Substitutions in a nanobody modeled against UPF0235 protein DRI61_01415

A single phenylalanine stands out among the small, aliphatic and charged residues of this site, which spans several strands and adjoining loops. The target was UPF0235 protein DRI61_01415 from Chloroflexota, possibly just one domain of it, and the binder was a nanobody. All structures and outcomes were computed, so every statement about binding is a prediction from a scored model of the interface.

Target sequence: MKKIKFHITKAERGAAFTVVVIPRAKRNEIVGRYGDAIKVKIAAPPEKGKANKELISFLSEKLGVEKSRLEIVAGATSRSKVVSVIGMSPQEVEERLLS

Starting nanobody: QVQLVESGGGLVQAGGSLRLSCAASGFTISRGVFYWYRQAPGKEREWVAAIIVRFGMTEYADSVKGRFTISRDNAKNTVYLQMNSLKPEDTAVYYCYVIVDREYWGQGTQVTVSA

Folding the sequences together gives this model.
């Protein structure tokens, strides 16, 4: 089981992790580990930030945190995105997304 | 046009130190998440270190914790990897990688650590 590579955000305890997003999917789905990232299918088109909004909603549900605790800190226009979460350790993120 | 140029690689004896530089152009590094990766001959590319430049937050692979330090200099638009207590198993081509708007790779710099 590979360790998520990033786990510190802002000034508060938290985690950061890379997702590779496949937009226009039939449903939202954690596909699994993909190298040092998590591959995620998102049921939204990539245009006008729709896939980004859906990604945040999906991760909010999967992690059990408010959307305000999540941020896309880099890669907003890329399939590879860095997402931060406040108040959750990297181990907790891995447990909730990959188990 | 985004470019990443690595420098600072070379030949060093075990126990020695090297400082790698990744000079960025075409964007301000504070917008990026930078990574160092390395690839030894016959092995898969492996993650070494990362920095969220905006926050100055860093993380390291277990194999390099305590020996390597990733840092940034916003004024020079450059990210560094200070490598101390080098071991032969650190021998690899080291790549700078960044996610800004999208992802970009540098061309790599060779580090060779002799016994």

Residues are numbered sequentially along each chain, without an antibody numbering scheme. In the starting model, the nanobody's CDR2 lay against the target's Phe6, Ile8, Glu71 and Val73, its CDR1 met Ala74 and Val82, and its CDR3 followed the stretch from Ala74 to Ser80. Each round made one substitution in the parent sequence, meaning the best design up to then, and was judged against it.

Round 1. Phenylalanine in place of Arg54, in CDR2, was expected to reduce affinity sharply. The arginine had formed a salt bridge with the target's Glu71, and the variant could not be placed reliably. An uncharged ring cannot pair with a carboxylate, which suggests that the charge helped anchor the loop.

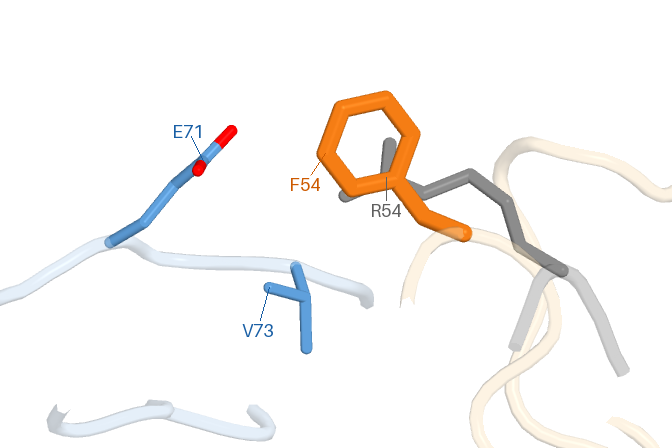
Phenylalanine in place of Arg54 near the target's Glu71 and Val73, with the old side chain gray, the new one orange and target residues blue. Dashes in these pictures mark polar contacts in a single prediction; some don't hold up in repeat predictions, and the text doesn't count them.

Round 2. Serine in place of Arg102, in CDR3, was predicted to be beneficial. Both residues only grazed the target's Thr77 and Ser78, so no new contact explained the gain. Shedding a long, positively charged side chain that did little there may have helped. This variant became the parent sequence.

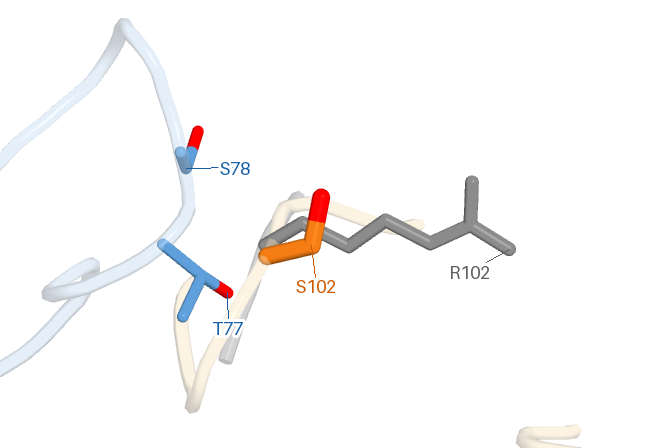
Serine in place of Arg102, with the target's Thr77 and Ser78.

Round 3. Tryptophan in place of Glu59, in CDR2, was far inferior by the score. The glutamate had rested against the target's Phe6 and His7, whereas the variant found no dependable binding position. Added bulk or lost charge could have been responsible.

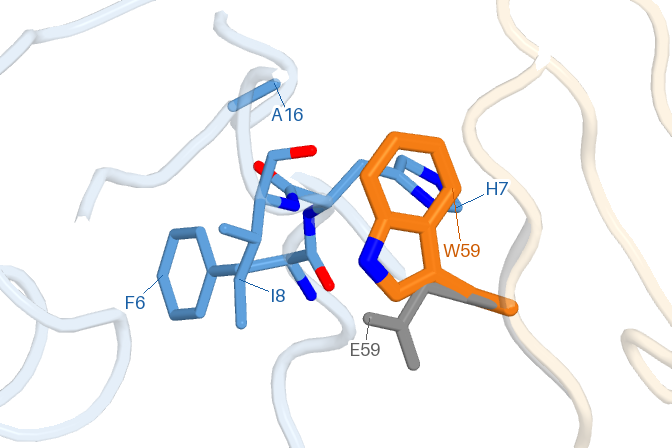
Tryptophan in place of Glu59, laid onto the earlier design's pose, with the target's Phe6, His7, Ile8 and Ala16.

Round 4. Leucine in place of Ile52, in CDR2, was predicted to destabilize the complex. A faint contact with the target's Ala16 gave way to an equally faint one with Val73, and the nanobody's Val33 lost its packing against Ala74. The two isomers differ in branching, so shape probably mattered more than hydrophobicity.

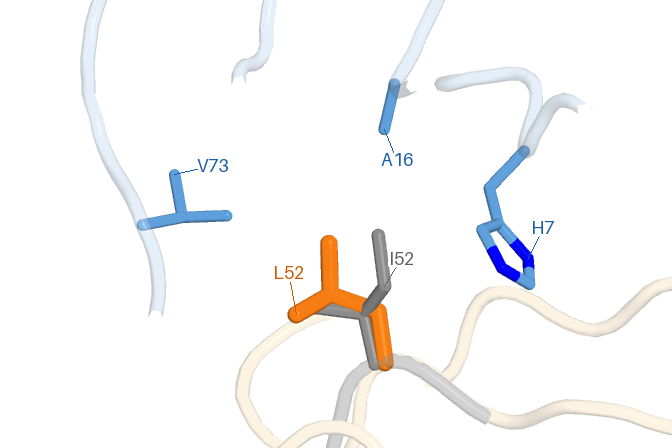
Leucine in place of Ile52, with the target's His7, Ala16 and Val73.

Round 5. Aspartate in place of Ser102, in CDR3, was predicted to be neutral. It settled against the target's Ser78, which the serine had only brushed, but the closer contact brought no clear advantage. The parent sequence kept its serine.

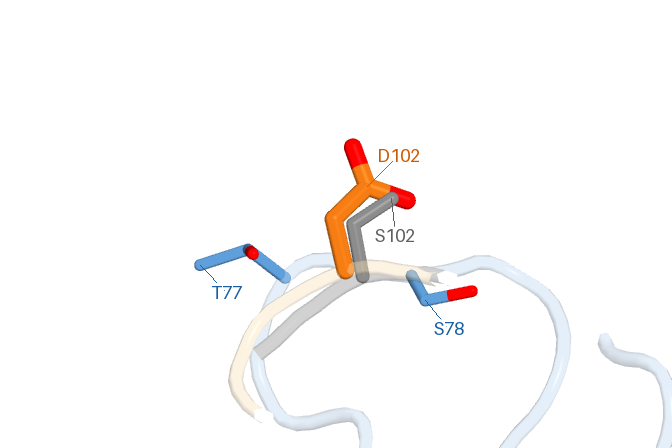
Aspartate in place of Ser102, with the target's Thr77 and Ser78.

Round 6. Glycine in place of Ser102 left predicted affinity essentially unchanged. Contact with the target's Thr77 and Ser78 remained marginal, implying that the serine hydroxyl had contributed little. Glycine was not adopted.

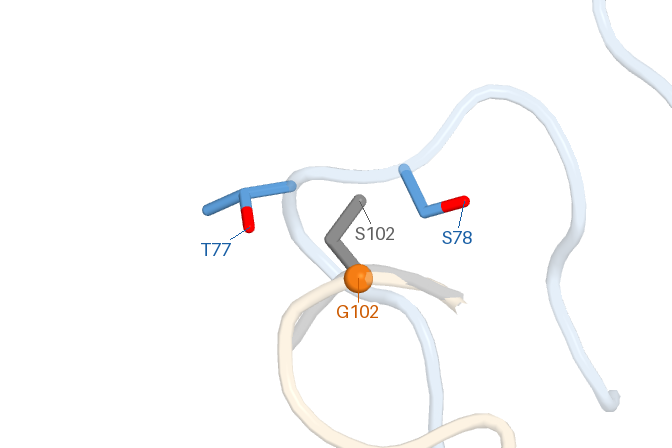
Glycine in place of Ser102, with the target's Thr77 and Ser78.

Round 7. Tyrosine in place of Phe55, in CDR2, was expected to reduce affinity. Packing against the target's Val73 was exchanged for a hydrogen bond to Glu71, while the nanobody's Ile99 gained contact with Val82. The new interactions apparently did not repay the loss of nonpolar contact at Val73.

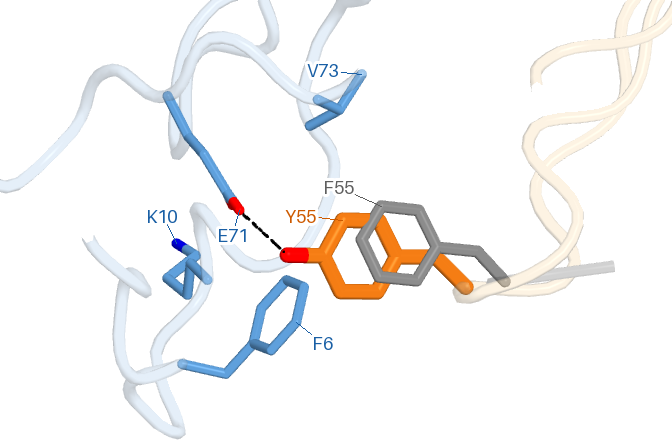
Tyrosine in place of Phe55, with the target's Phe6, Lys10, Glu71 and Val73.

Round 8. Isoleucine in place of Val100, in CDR3, was inferior by the score. The backbone hydrogen bond to the target's Gly75 survived, but the nanobody's Tyr35 lost its hydrogen bond to Thr18. Any effect of the larger side chain seemed indirect, and the local contacts did not explain it.

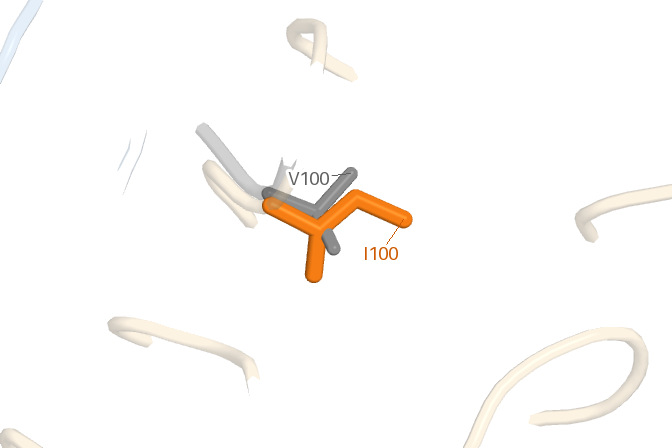
Isoleucine in place of Val100, with no target residue close enough to be drawn.

Round 9. Glutamine in place of Ile99, in CDR3, was predicted to be strongly deleterious. Isoleucine had lain against the target's Ala74, and the variant gave no trustworthy model of the complex. A flexible polar amide was probably a poor partner for the alanine's methyl group.

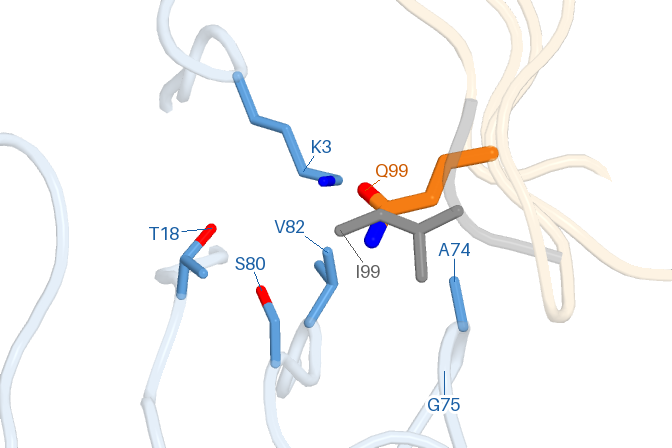
Glutamine in place of Ile99, with target residues including Ala74, Gly75, Ser80 and Val82.

Round 10. Valine in place of Phe55 was predicted to destabilize the complex severely. The ring had covered the target's Val73, and without it the nanobody's placement became uncertain. Taken with the tyrosine result, this suggested that the position needed both reach and a wholly nonpolar side chain.

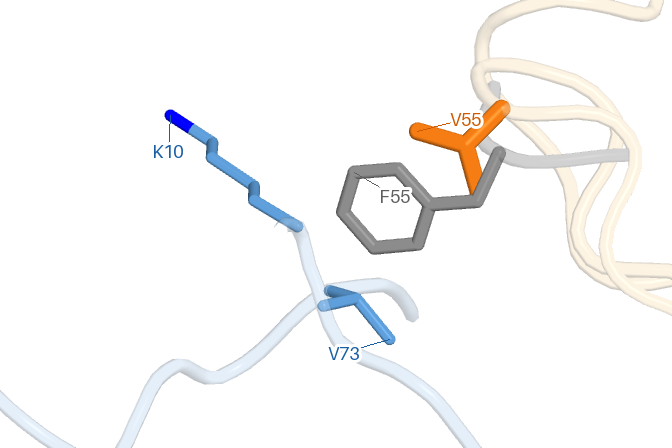
Valine in place of Phe55, with the target's Lys10 and Val73.

Round 11. Proline in place of Ile99 was expected to reduce affinity greatly. It scarcely reached the target's Ala74, and the nanobody shifted. Its Val33 left Ala74 and Val82 for Val73, its Tyr35 traded the bond to Thr18 for packing against Ile4, and its Gly32 backbone gained a hydrogen bond to Glu71. Like glutamine, proline presumably could not reproduce isoleucine's nonpolar fit, and it also constrains the backbone.

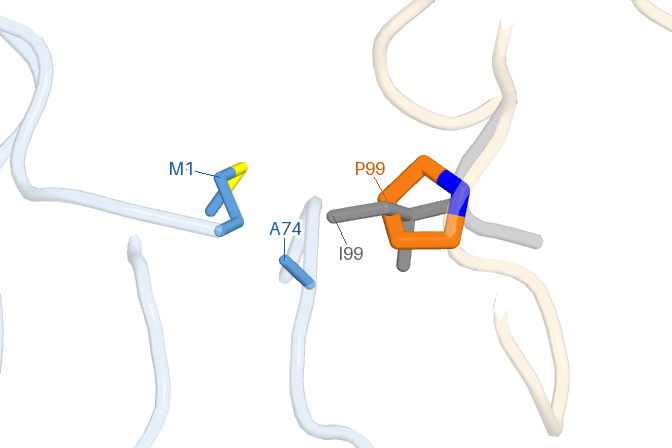
Proline in place of Ile99, with the old binder laid onto the new pose and the target's Met1 and Ala74 drawn.

Round 12. Phenylalanine in place of Ile52 proved far inferior by the score. The isoleucine had made only light contact with the target's Ala16, yet the variant had no convincing docked arrangement. Since leucine had also fared poorly, isoleucine's compact, beta-branched shape may have supported the surrounding interface.

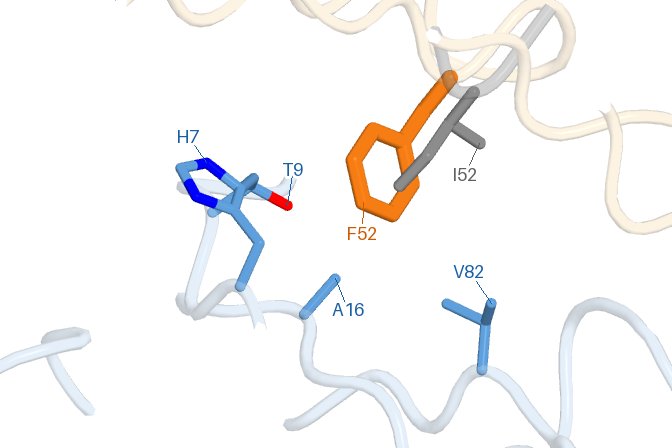
Phenylalanine in place of Ile52, with the target's His7, Thr9, Ala16 and Val82.

Round 13. Leucine in place of Glu59 was predicted to be highly deleterious. Where glutamate had met the target's Phe6 and His7, no reliable pose remained. Leucine is much smaller than tryptophan, so loss of the carboxylate was a likelier common cause than bulk alone.

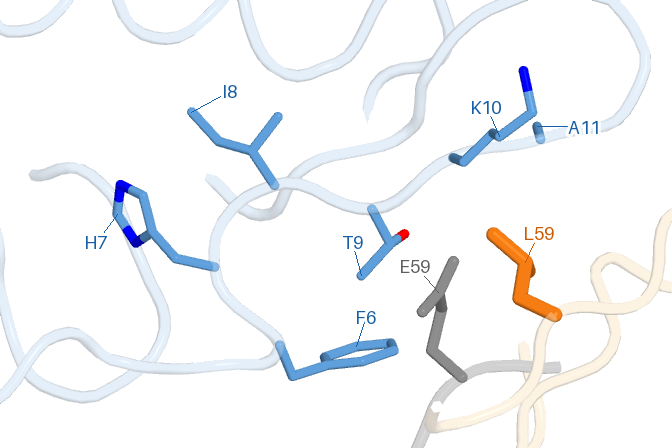
Leucine in place of Glu59, with the target's strand and adjoining residues from Phe6 to Ala11.

Round 14. Tryptophan in place of Tyr35, in CDR1, was expected to enhance affinity. Tyrosine had hydrogen-bonded to the target's Thr18, while tryptophan packed against Val82. The broad indole ring probably gained more by covering nonpolar surface than was lost with the hydroxyl. The new parent sequence carried Trp35 and Ser102.

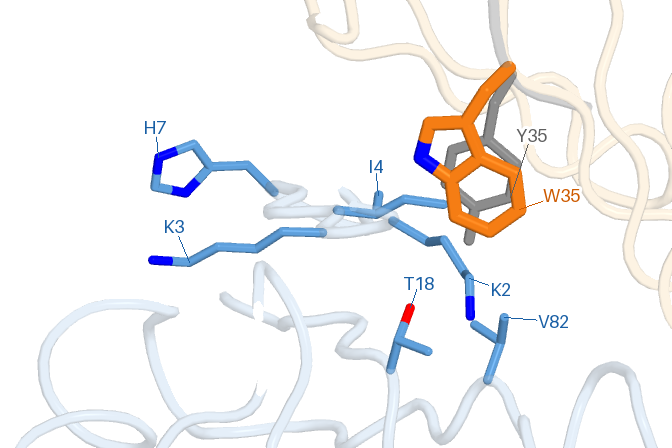
Tryptophan in place of Tyr35, with target residues including Ile4, Thr18 and Val82.

Round 15. Tryptophan in place of Glu59, now alongside Trp35, was predicted to destabilize the complex. Glutamate had lain against the target's Lys5 and Phe6, but tryptophan merely skimmed Ala16 and the pose moved. The nanobody's Ile52 left Phe6 for Val73, its Met57 lost Ile8, and its Asp101 lost a backbone hydrogen bond to Thr77. The disturbance thus reached well beyond CDR2.

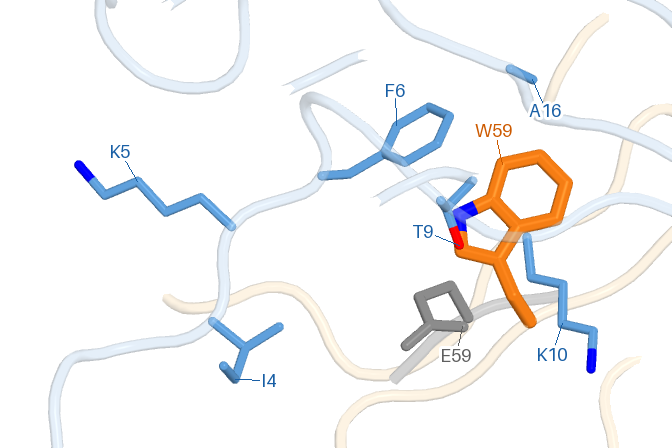
Tryptophan in place of Glu59, with target residues including Lys5, Phe6 and Ala16.

Round 16. Aspartate in place of Ser102, also on the Trp35 background, was superior by the score. Serine had stayed at the fringe of the target's Thr77 and Ser78, whereas aspartate both packed against Ser78 and hydrogen-bonded to it. That bond, absent in round 5, may explain the different outcome, with Trp35 perhaps altering how the loop sat. Asp102 joined the parent sequence.

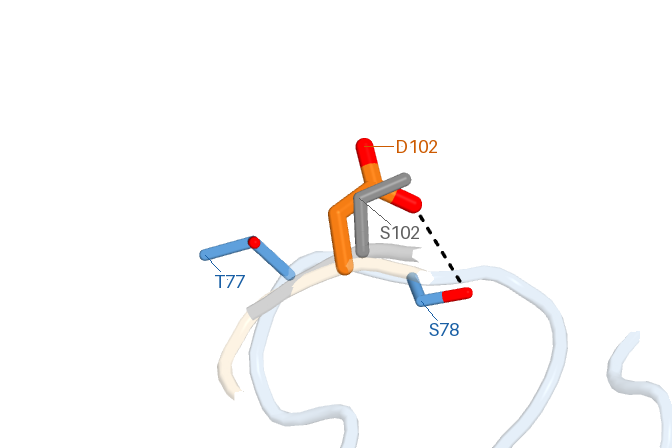
Aspartate in place of Ser102, beside the target's Thr77 and Ser78.

Round 17. Tryptophan in place of Glu59, with both Trp35 and Asp102 present, was expected to reduce affinity markedly. Glutamate had lightly touched the target's Lys3 and Lys5. Tryptophan instead met Phe6 and Thr9, and the nanobody's Ile52 lost its contact with Phe6. An acid may have suited the nearby lysines better than either hydrophobic replacement, although no salt bridge was modeled.

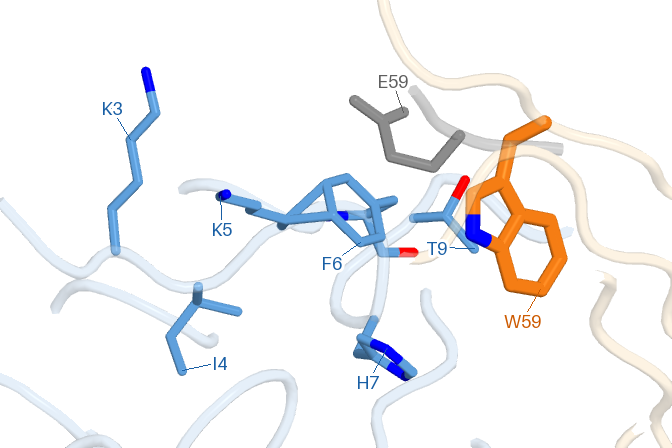
Tryptophan in place of Glu59, with target residues including Lys3, Lys5, Phe6 and Thr9.

The best design overall came from round 16, with tryptophan in place of Tyr35 and aspartate in place of the original Arg102. It was far superior to the start by the score, and its interface was predicted with moderate confidence.

Final nanobody: QVQLVESGGGLVQAGGSLRLSCAASGFTISRGVFWWYRQAPGKEREWVAAIIVRFGMTEYADSVKGRFTISRDNAKNTVYLQMNSLKPEDTAVYYCYVIVDDEYWGQGTQVTVSA

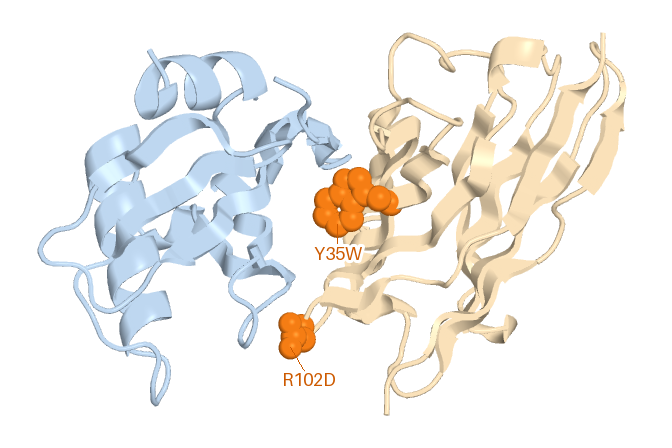
The whole final complex, with the target pale blue, the binder pale orange and the side chains that differ from the start as orange spheres.

The predictions favored a binder that covers the target's nonpolar strand residues with closely fitting side chains: Trp35 on Val82, Ile99 on Ala74, Phe55 on Val73 and Ile52 on Phe6. Around these, they favored a positive Arg54 paired with the target's Glu71, an acidic Glu59 near Lys3 and Lys5, and, given Trp35, a short hydrogen-bond acceptor at position 102 for Ser78. The backbone of the nanobody's Val100 and Asp101 bonded to the target loop from Gly75 to Ser78. Further modeled contacts, from the nanobody's Val33 to Ala74 and Val82, Tyr37 to Asp36, Met57 to Ile8 and Glu103 to Ser80, were not tested by substitution.

The predictions argued against hydrophobic replacements for the charges at nanobody positions 54 and 59, reshaping Ile52, enlarging Val100, shrinking or hydroxylating Phe55, and putting glutamine or proline at position 99. Extra bulk was favored only at position 35, where it reached a nonpolar partner on the target.